Nanobody edits against a Gimesia cupin domain protein

Target, a cupin domain protein from Gimesia: MTDEPEPLKDASHLYEVERTEYHAQRPGFRIIELQISPTQNVPWHFHSQIQDTFYVIEGVLKIYLQDPQEEITLNAGETYSVQPRRPHLVTNAATSSTTFLVLQGIGEYDFVPLNEEAH

Starting nanobody, numbered sequentially along the chain: QVQLVESGGGVVQAGGSLRLSCAASGSGIRVNAMAWYRQAPGNVRRLVAAIEWFFDDANYEDSVRGRFTISRDNAENTVSLQMNSLKPEDTAIYYCNVDVYLIESGRSFTSWGQGTQVTVSS

This is the structural model for those sequences.
Amino acid sequence: MTDEPEPLKDASHLYEVERTEYHAQRPGFRIIELQISPTQNVPWHFHSQIQDTFYVIEGVLKIYLQDPQEEITLNAGETYSVQPRRPHLVTNAATSSTTFLVLQGIGEYDFVPLNEEAH
Amino acid sequence: QVQLVESGGGVVQAGGSLRLSCAASGSGIRVNAMAWYRQAPGNVRRLVAAIEWFFDDANYEDSVRGRFTISRDNAENTVSLQMNSLKPEDTAIYYCNVDVYLIESGRSFTSWGQGTQVTVSS
């Protein structure tokens, strides 16, 4: 195991969204509703233990992934799950706000940002 | 802290062209995305075009597709909007919007420009 970026237990201060609403926040499990503008995104990161499951309520979500490289586009009602330790970037590909759920679990939440100052 | 400098607005006859430019500046920033929005009198601010910086992926409102082209200059952290075949309906204040990453803190946030008027006369 090599050194990794420092994990964060709370990432709410790391990026802007239009709206956040928690539908569930229990030990080892969270359901969060996010609304992002066409310019906003959830920056490159991964989670050490939890799976993210995205469910699009309205708009178009575009997820860029690594390990392996992949691009996923989700329309309303569609879902996609990102396994632990898989880097991903979450963006809005609609021309208006996109609203989606992130179901996070099972396990201790963290947020491991990718270091863009790689040497 | 991010500063946005918009330019290129003005008055033009229908069928004409304008090019808007917006440069993002700040210490230790990396642009994640930039966009142009517009607001006509009595209306809400709406997206015109957006570009994801790293992937160079562009997205356009339906009414401008084929007439407007958004492009980026990585070296200058500058987004441009080439507006061709302008119509009176394109009259609005155009706002630059950026999502930036602060390298030292790892934070991202958005910022708005002050707006530049585009007026298309018939």

All structures and outcomes here are computed predictions, and none has been checked by experiment.

1. What happens on changing tyrosine 101 to asparagine and serine 108 to histidine in the binder's CDR3? Result: The predicted effect is strongly negative. In the starting design, Tyr101 rests against target Glu116, while Ser108 pairs backbones with target Leu14 and lies against Tyr15. The variant cannot be placed reliably, so its contacts are unknown.

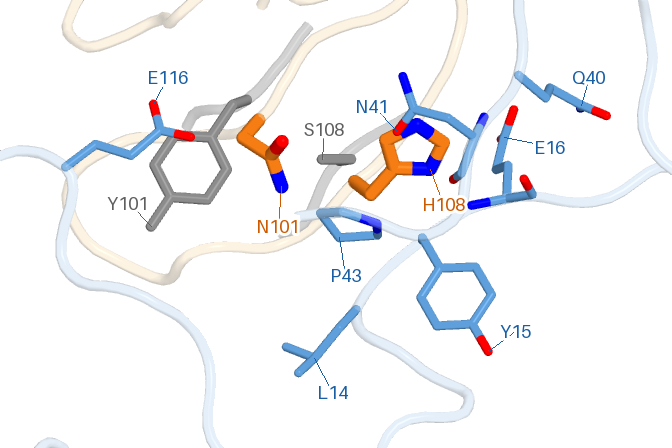
Tyrosine 101 to asparagine and serine 108 to histidine, overlaid on the earlier pose, with old side chains gray, new ones orange and target residues, including Leu14, Tyr15 and Glu116, blue. In every panel, a dashed line is a polar contact in that particular model; some don't hold up in repeat predictions, and the text doesn't count them.

2. What about phenylalanine 55 to tyrosine in CDR2, with arginine 107 to serine in CDR3? Result: This design comes out behind the start in the prediction. Tyr55 keeps target Tyr64 and Leu89 but loses Trp44, perhaps because a hydroxyl suits this hydrophobic patch poorly. Ser107 still meets target Leu14, but binder Ser108 loses target Tyr15, so either edit could be responsible.

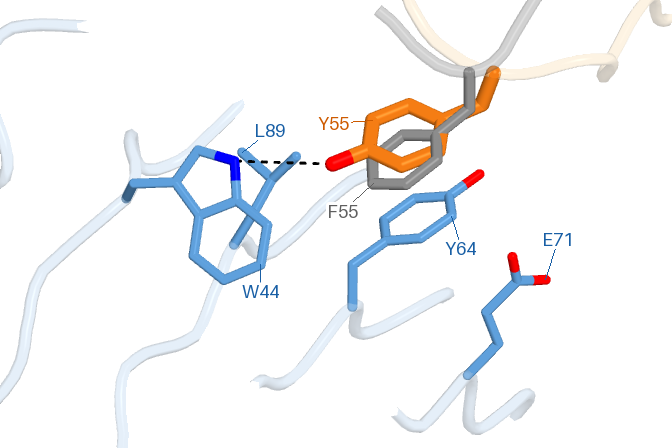
Phenylalanine 55 to tyrosine, with target Trp44, Tyr64, Glu71 and Leu89.

3. How does asparagine 32 to tyrosine in CDR1 fare? Result: It is expected to hurt badly. Asn32 only grazes target Asn41, and with tyrosine no dependable binding arrangement emerges. There may be too little room for a large ring.

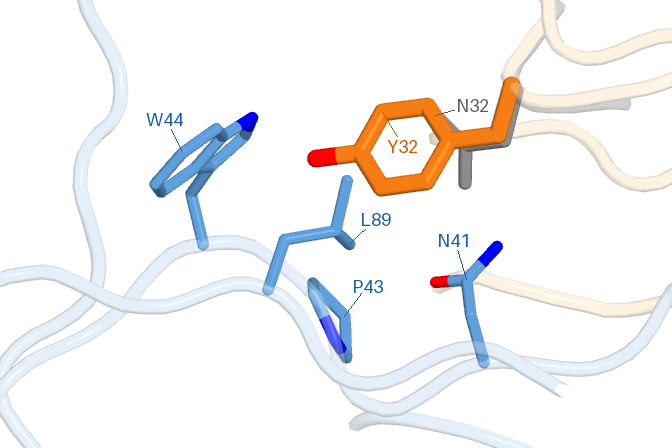
Asparagine 32 to tyrosine, with target Asn41, Pro43, Trp44 and Leu89.

4. What follows from asparagine 59 to serine in CDR2 and asparagine 97 to aspartate in CDR3? Result: The design scores far below the start. Asn59 hydrogen bonds to the backbone of target Ala93 and Ala94, whereas the shorter serine hardly reaches Ala93. Asp97 retains the hydrogen bond to target Thr39, though its added charge may be costly there.

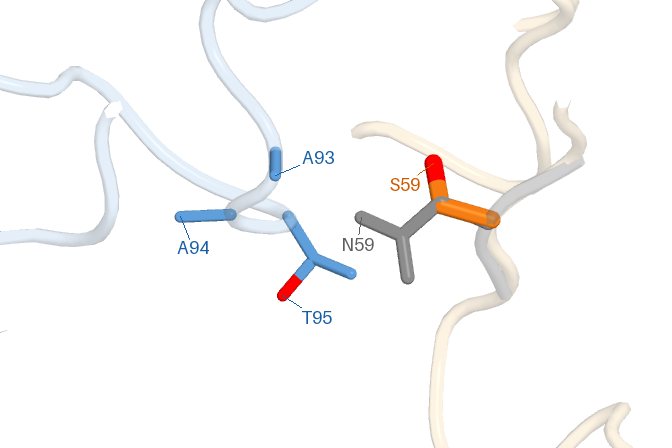
Asparagine 59 to serine, with target Ala93, Ala94 and Thr95.

5. What does tyrosine 101 to asparagine do alone? Result: It is predicted to be harmful. The ring's contact with target Glu116 disappears, and asparagine finds no lasting partner. The setback is smaller than in design 1, suggesting that His108 adds harm there.

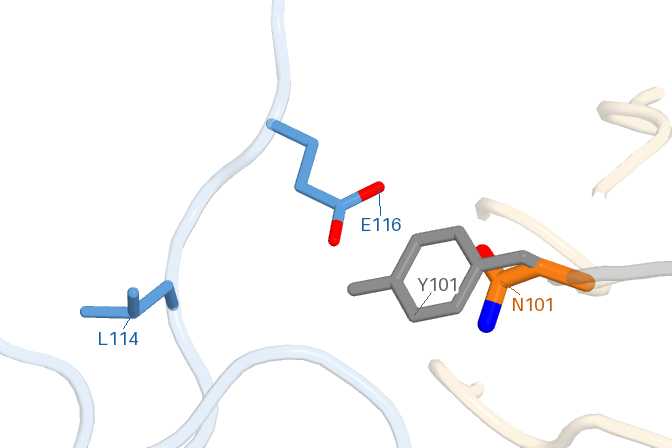
Tyrosine 101 to asparagine, with target Leu114 and Glu116.

6. What about aspartate 57 to valine in CDR2, with arginine 107 to leucine? Result: The pair comes out far behind in the prediction. Asp57 forms a salt bridge with target Lys62 and a hydrogen bond to Tyr64, neither of which valine's side chain can supply. That is a plausible cause, but the variant has no reliable placement, and binder Arg107, which lies against target Leu14, is also replaced.

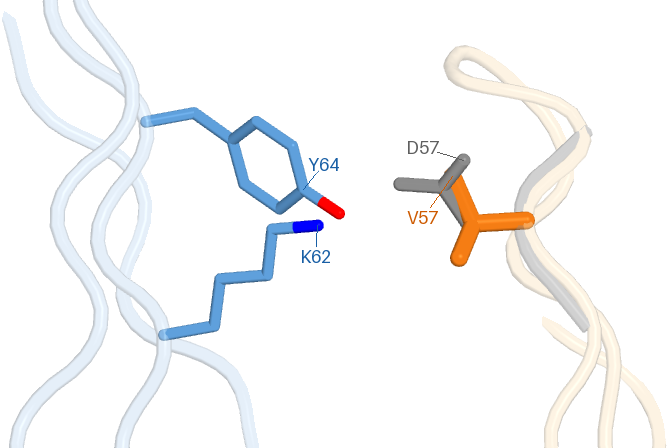
Aspartate 57 to valine, overlaid on the earlier pose, with target Lys62 and Tyr64.

7. How does tyrosine 101 to arginine fare? Result: The predicted effect is positive, making this the best design so far. Arg101 only brushes target Leu114, Asn115 and Glu116, although its positive charge may suit the nearby glutamate. Elsewhere, binder Ala33 settles against target Thr39 and binder Arg107 hydrogen bonds to the backbone of target His13, so the benefit could be indirect.

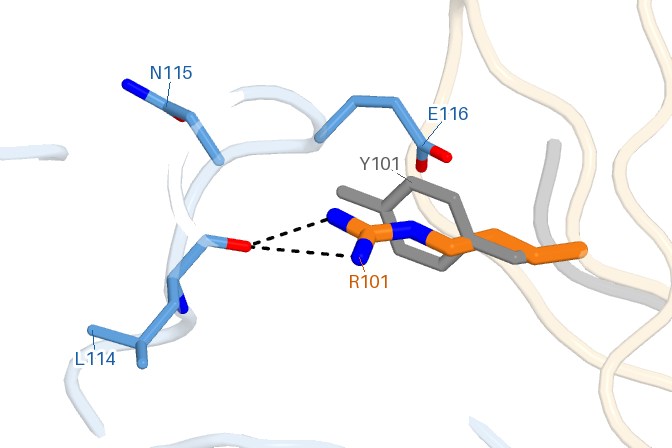
Tyrosine 101 to arginine, with target Leu114, Asn115 and Glu116.

8. With Arg101 kept, what do phenylalanine 54 to arginine in CDR2 and isoleucine 103 to leucine in CDR3 do? Result: The design scores above design 7, and both edits carry forward. Phe54 leans on target His119, while Arg54 lies against target Leu89 and forms a salt bridge with Glu116. Position 103 has no stable contact either way, so the charge pairing is the likelier cause, though it is not tested alone.

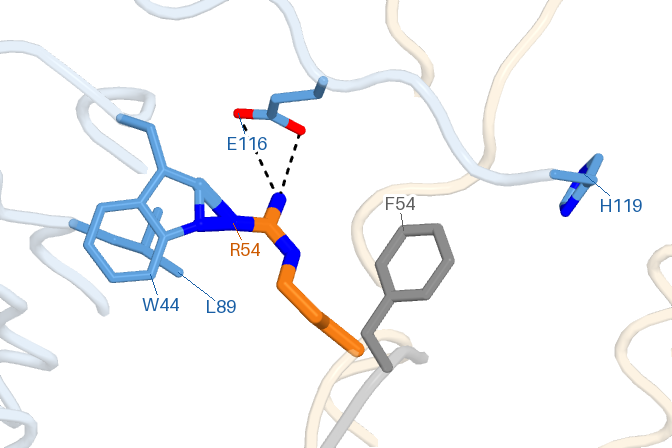
Phenylalanine 54 to arginine, with target Trp44, Leu89, Glu116 and His119.

9. What comes of glutamate 52 to glutamine in CDR2 and aspartate 99 to asparagine in CDR3? Result: Together they are predicted to be helpful, and both join the best design so far. Position 52 touches the target only lightly before and after. Position 99 trades a hydrogen bond to target Asn41 for one to the backbone of Thr39, and binder Arg30 regains a salt bridge with target Glu116. Neutral amides may be easier to bury than acids on this largely uncharged surface.

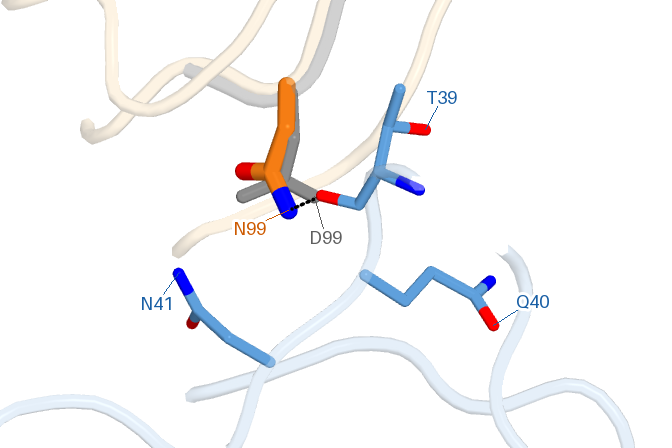
Aspartate 99 to asparagine, with target Thr39, Gln40 and Asn41.

10. What about asparagine 32 to serine? Result: It is predicted to be harmless but no advance, so design 9 stays. Ser32 turns a faint contact with target Asn41 into a hydrogen bond, while binder Arg30 loses its salt bridge. A small polar residue seems to fit here, as tyrosine does not.

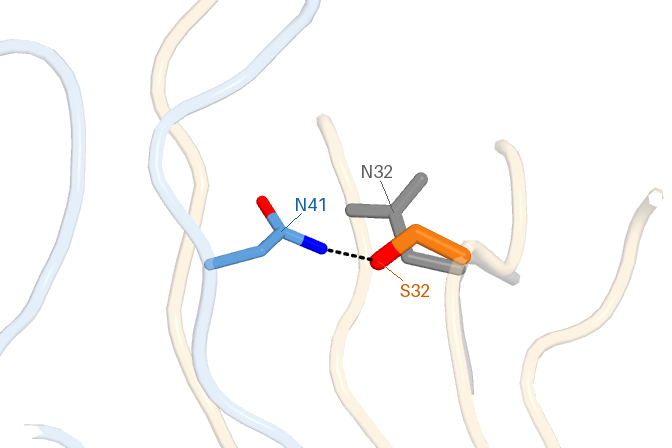
Asparagine 32 to serine, with target Asn41.

11. How does asparagine 97 to serine fare? Result: It scores below the best design so far. Serine is probably too short to keep the hydrogen bond to target Thr39. Binder Asn99 and Thr110 also lose hydrogen bonds, to target Thr39 and Glu16 respectively, suggesting that Asn97 helps position CDR3.

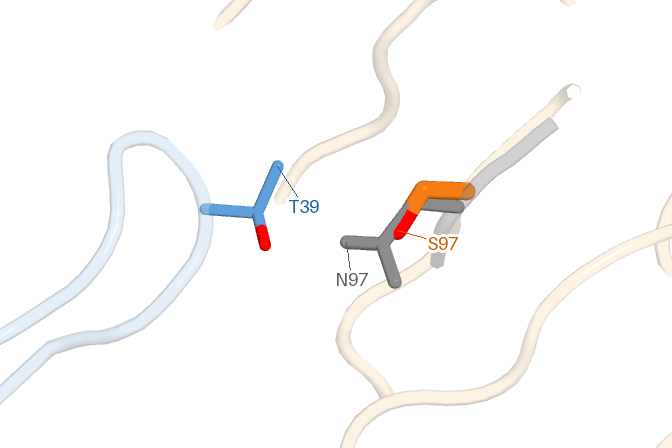
Asparagine 97 to serine, with target Thr39.

12. What does serine 105 to threonine in CDR3 do? Result: The predicted effect is neutral, and the edit is not kept. Both residues merely skim target Leu14, so the extra methyl group appears to have little to act on.

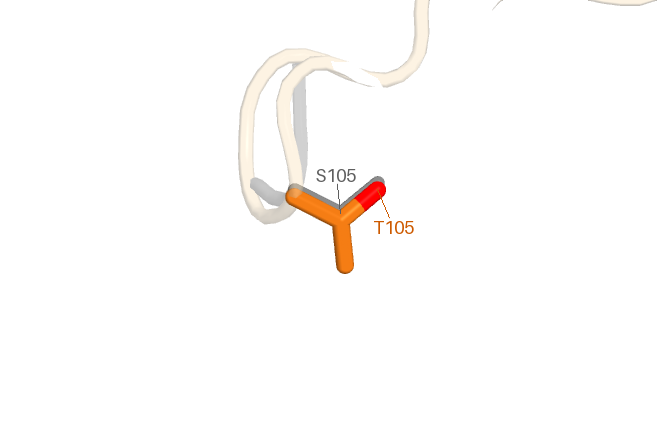
Serine 105 to threonine, with no target residue near enough to draw.

13. What about alanine 50 to serine and asparagine 59 to isoleucine, both in CDR2? Result: The design comes out about level with design 9, which stays. Position 50 loses a marginal contact with target Pro38. Ile59 gives up the hydrogen bonds to the target backbone but nestles against Ala93, so nonpolar packing may compensate in a way that serine in design 4 cannot.

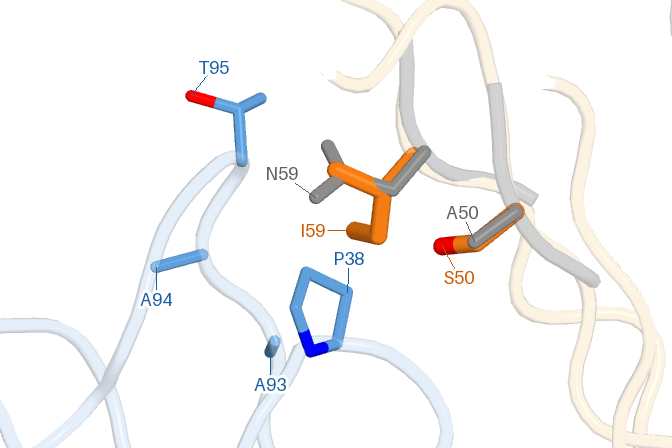
Asparagine 59 to isoleucine and alanine 50 to serine, with target Pro38, Ala93, Ala94 and Thr95.

14. What follows from arginine 101 to glycine and serine 108 to asparagine? Result: The prediction is essentially unchanged, and neither edit is kept. Glycine loses the hydrogen bond that Arg101 now makes to the backbone of target Leu114. Asn108 preserves the backbone pairing with target Leu14, adds a side-chain hydrogen bond to that backbone and reaches target Pro43. These gains may offset the loss, or Arg101 may be dispensable in this setting.

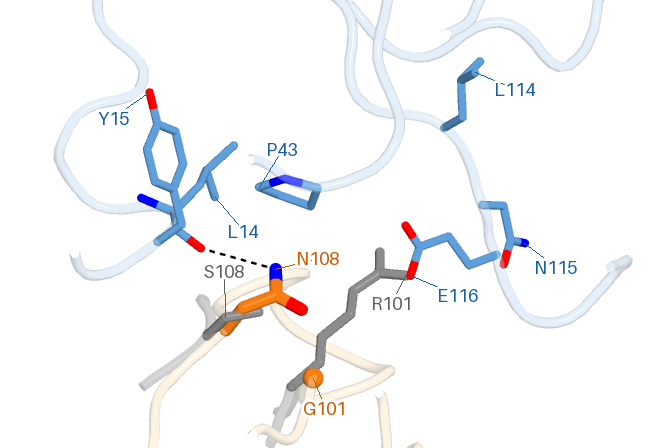
Serine 108 to asparagine and arginine 101 to glycine, with target residues including Leu14, Tyr15, Pro43 and Leu114.

15. How do arginine 30 to glutamate in CDR1 and glycine 106 to leucine in CDR3 fare? Result: They score about the same as the best design so far and are set aside. Glu30 replaces a salt bridge to target Glu116 with a like charge nearby. However, binder Arg54 takes up that salt bridge and Leu106 rests on target Pro113, which may balance the repulsion.

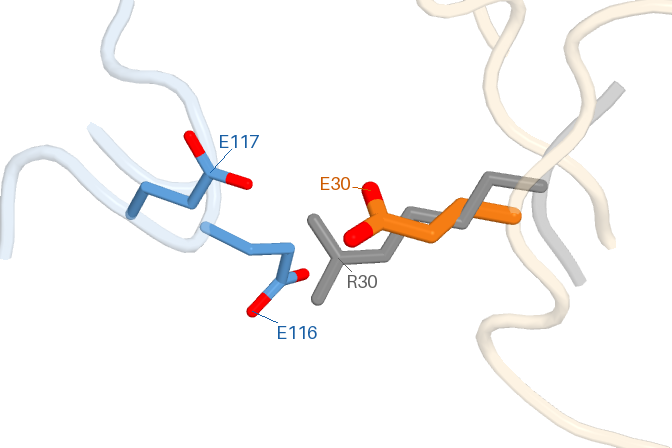
Arginine 30 to glutamate, with target Glu116 and Glu117.

16. What about alanine 35 to asparagine in CDR1, with phenylalanine 109 to glutamine in CDR3? Result: The pair is expected to hurt greatly. Asn35 hydrogen bonds to target Thr39 and the backbone of Pro38, where alanine makes little contact, and Gln109 meets target Glu16 more fully than Phe109 does. Meanwhile, binder Ala33 loses target Thr39 and binder Phe55 loses target Leu89. Crowding is possible, but the contacts do not clearly explain so large a drop.

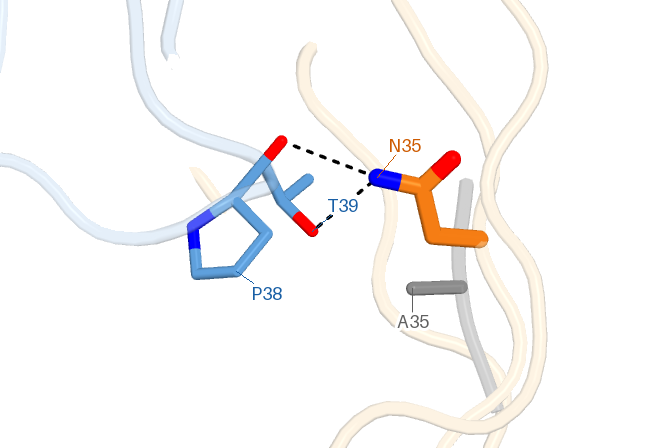
Alanine 35 to asparagine, with target Pro38 and Thr39.

The best design overall is design 9, which comes out far ahead of the start in the prediction. It carries glutamate 52 to glutamine, phenylalanine 54 to arginine, aspartate 99 to asparagine, tyrosine 101 to arginine and isoleucine 103 to leucine.

Its sequence: QVQLVESGGGVVQAGGSLRLSCAASGSGIRVNAMAWYRQAPGNVRRLVAAIQWRFDDANYEDSVRGRFTISRDNAENTVSLQMNSLKPEDTAIYYCNVNVRLLESGRSFTSWGQGTQVTVSS

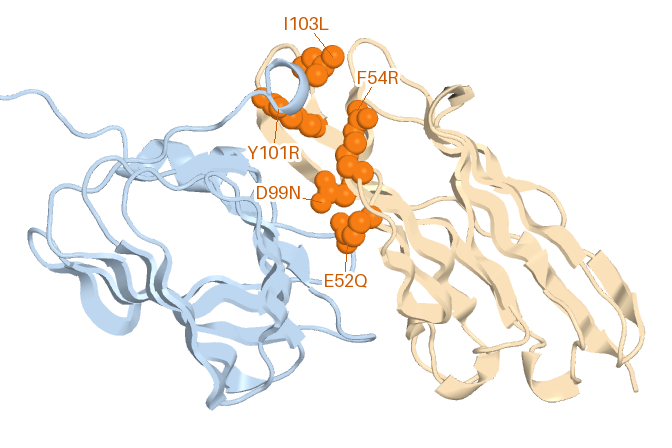
The final complex, with the target pale blue, the binder pale orange and side chains that differ from the start as orange spheres.

What does this target want from a binder? Around target Thr39, the predictions favor neutral amides at binder positions 97 and 99, with small alanines at 33 and 35. In CDR2, they favor phenylalanine at 55 against target Tyr64 and Leu89, aspartate at 57 facing target Lys62, and a residue at 59 able to hydrogen bond or pack at target Ala93. Framework Leu47 covers target Pro38 and Thr95, while binder Ser108 and Thr110 hydrogen bond to target Leu14 and Glu16. Near target Glu116, positive charge from binder positions 30, 54 and 101 appears welcome, though Arg30 and Arg101 can each be replaced alongside another edit.

The predictions argue against a bulky ring at binder position 32, serine at 97 and asparagine at 101. On the less certain evidence of paired edits, they also disfavor Asn35, Tyr55, Val57, Ser59, Asp97, His108 and Gln109 in the binder.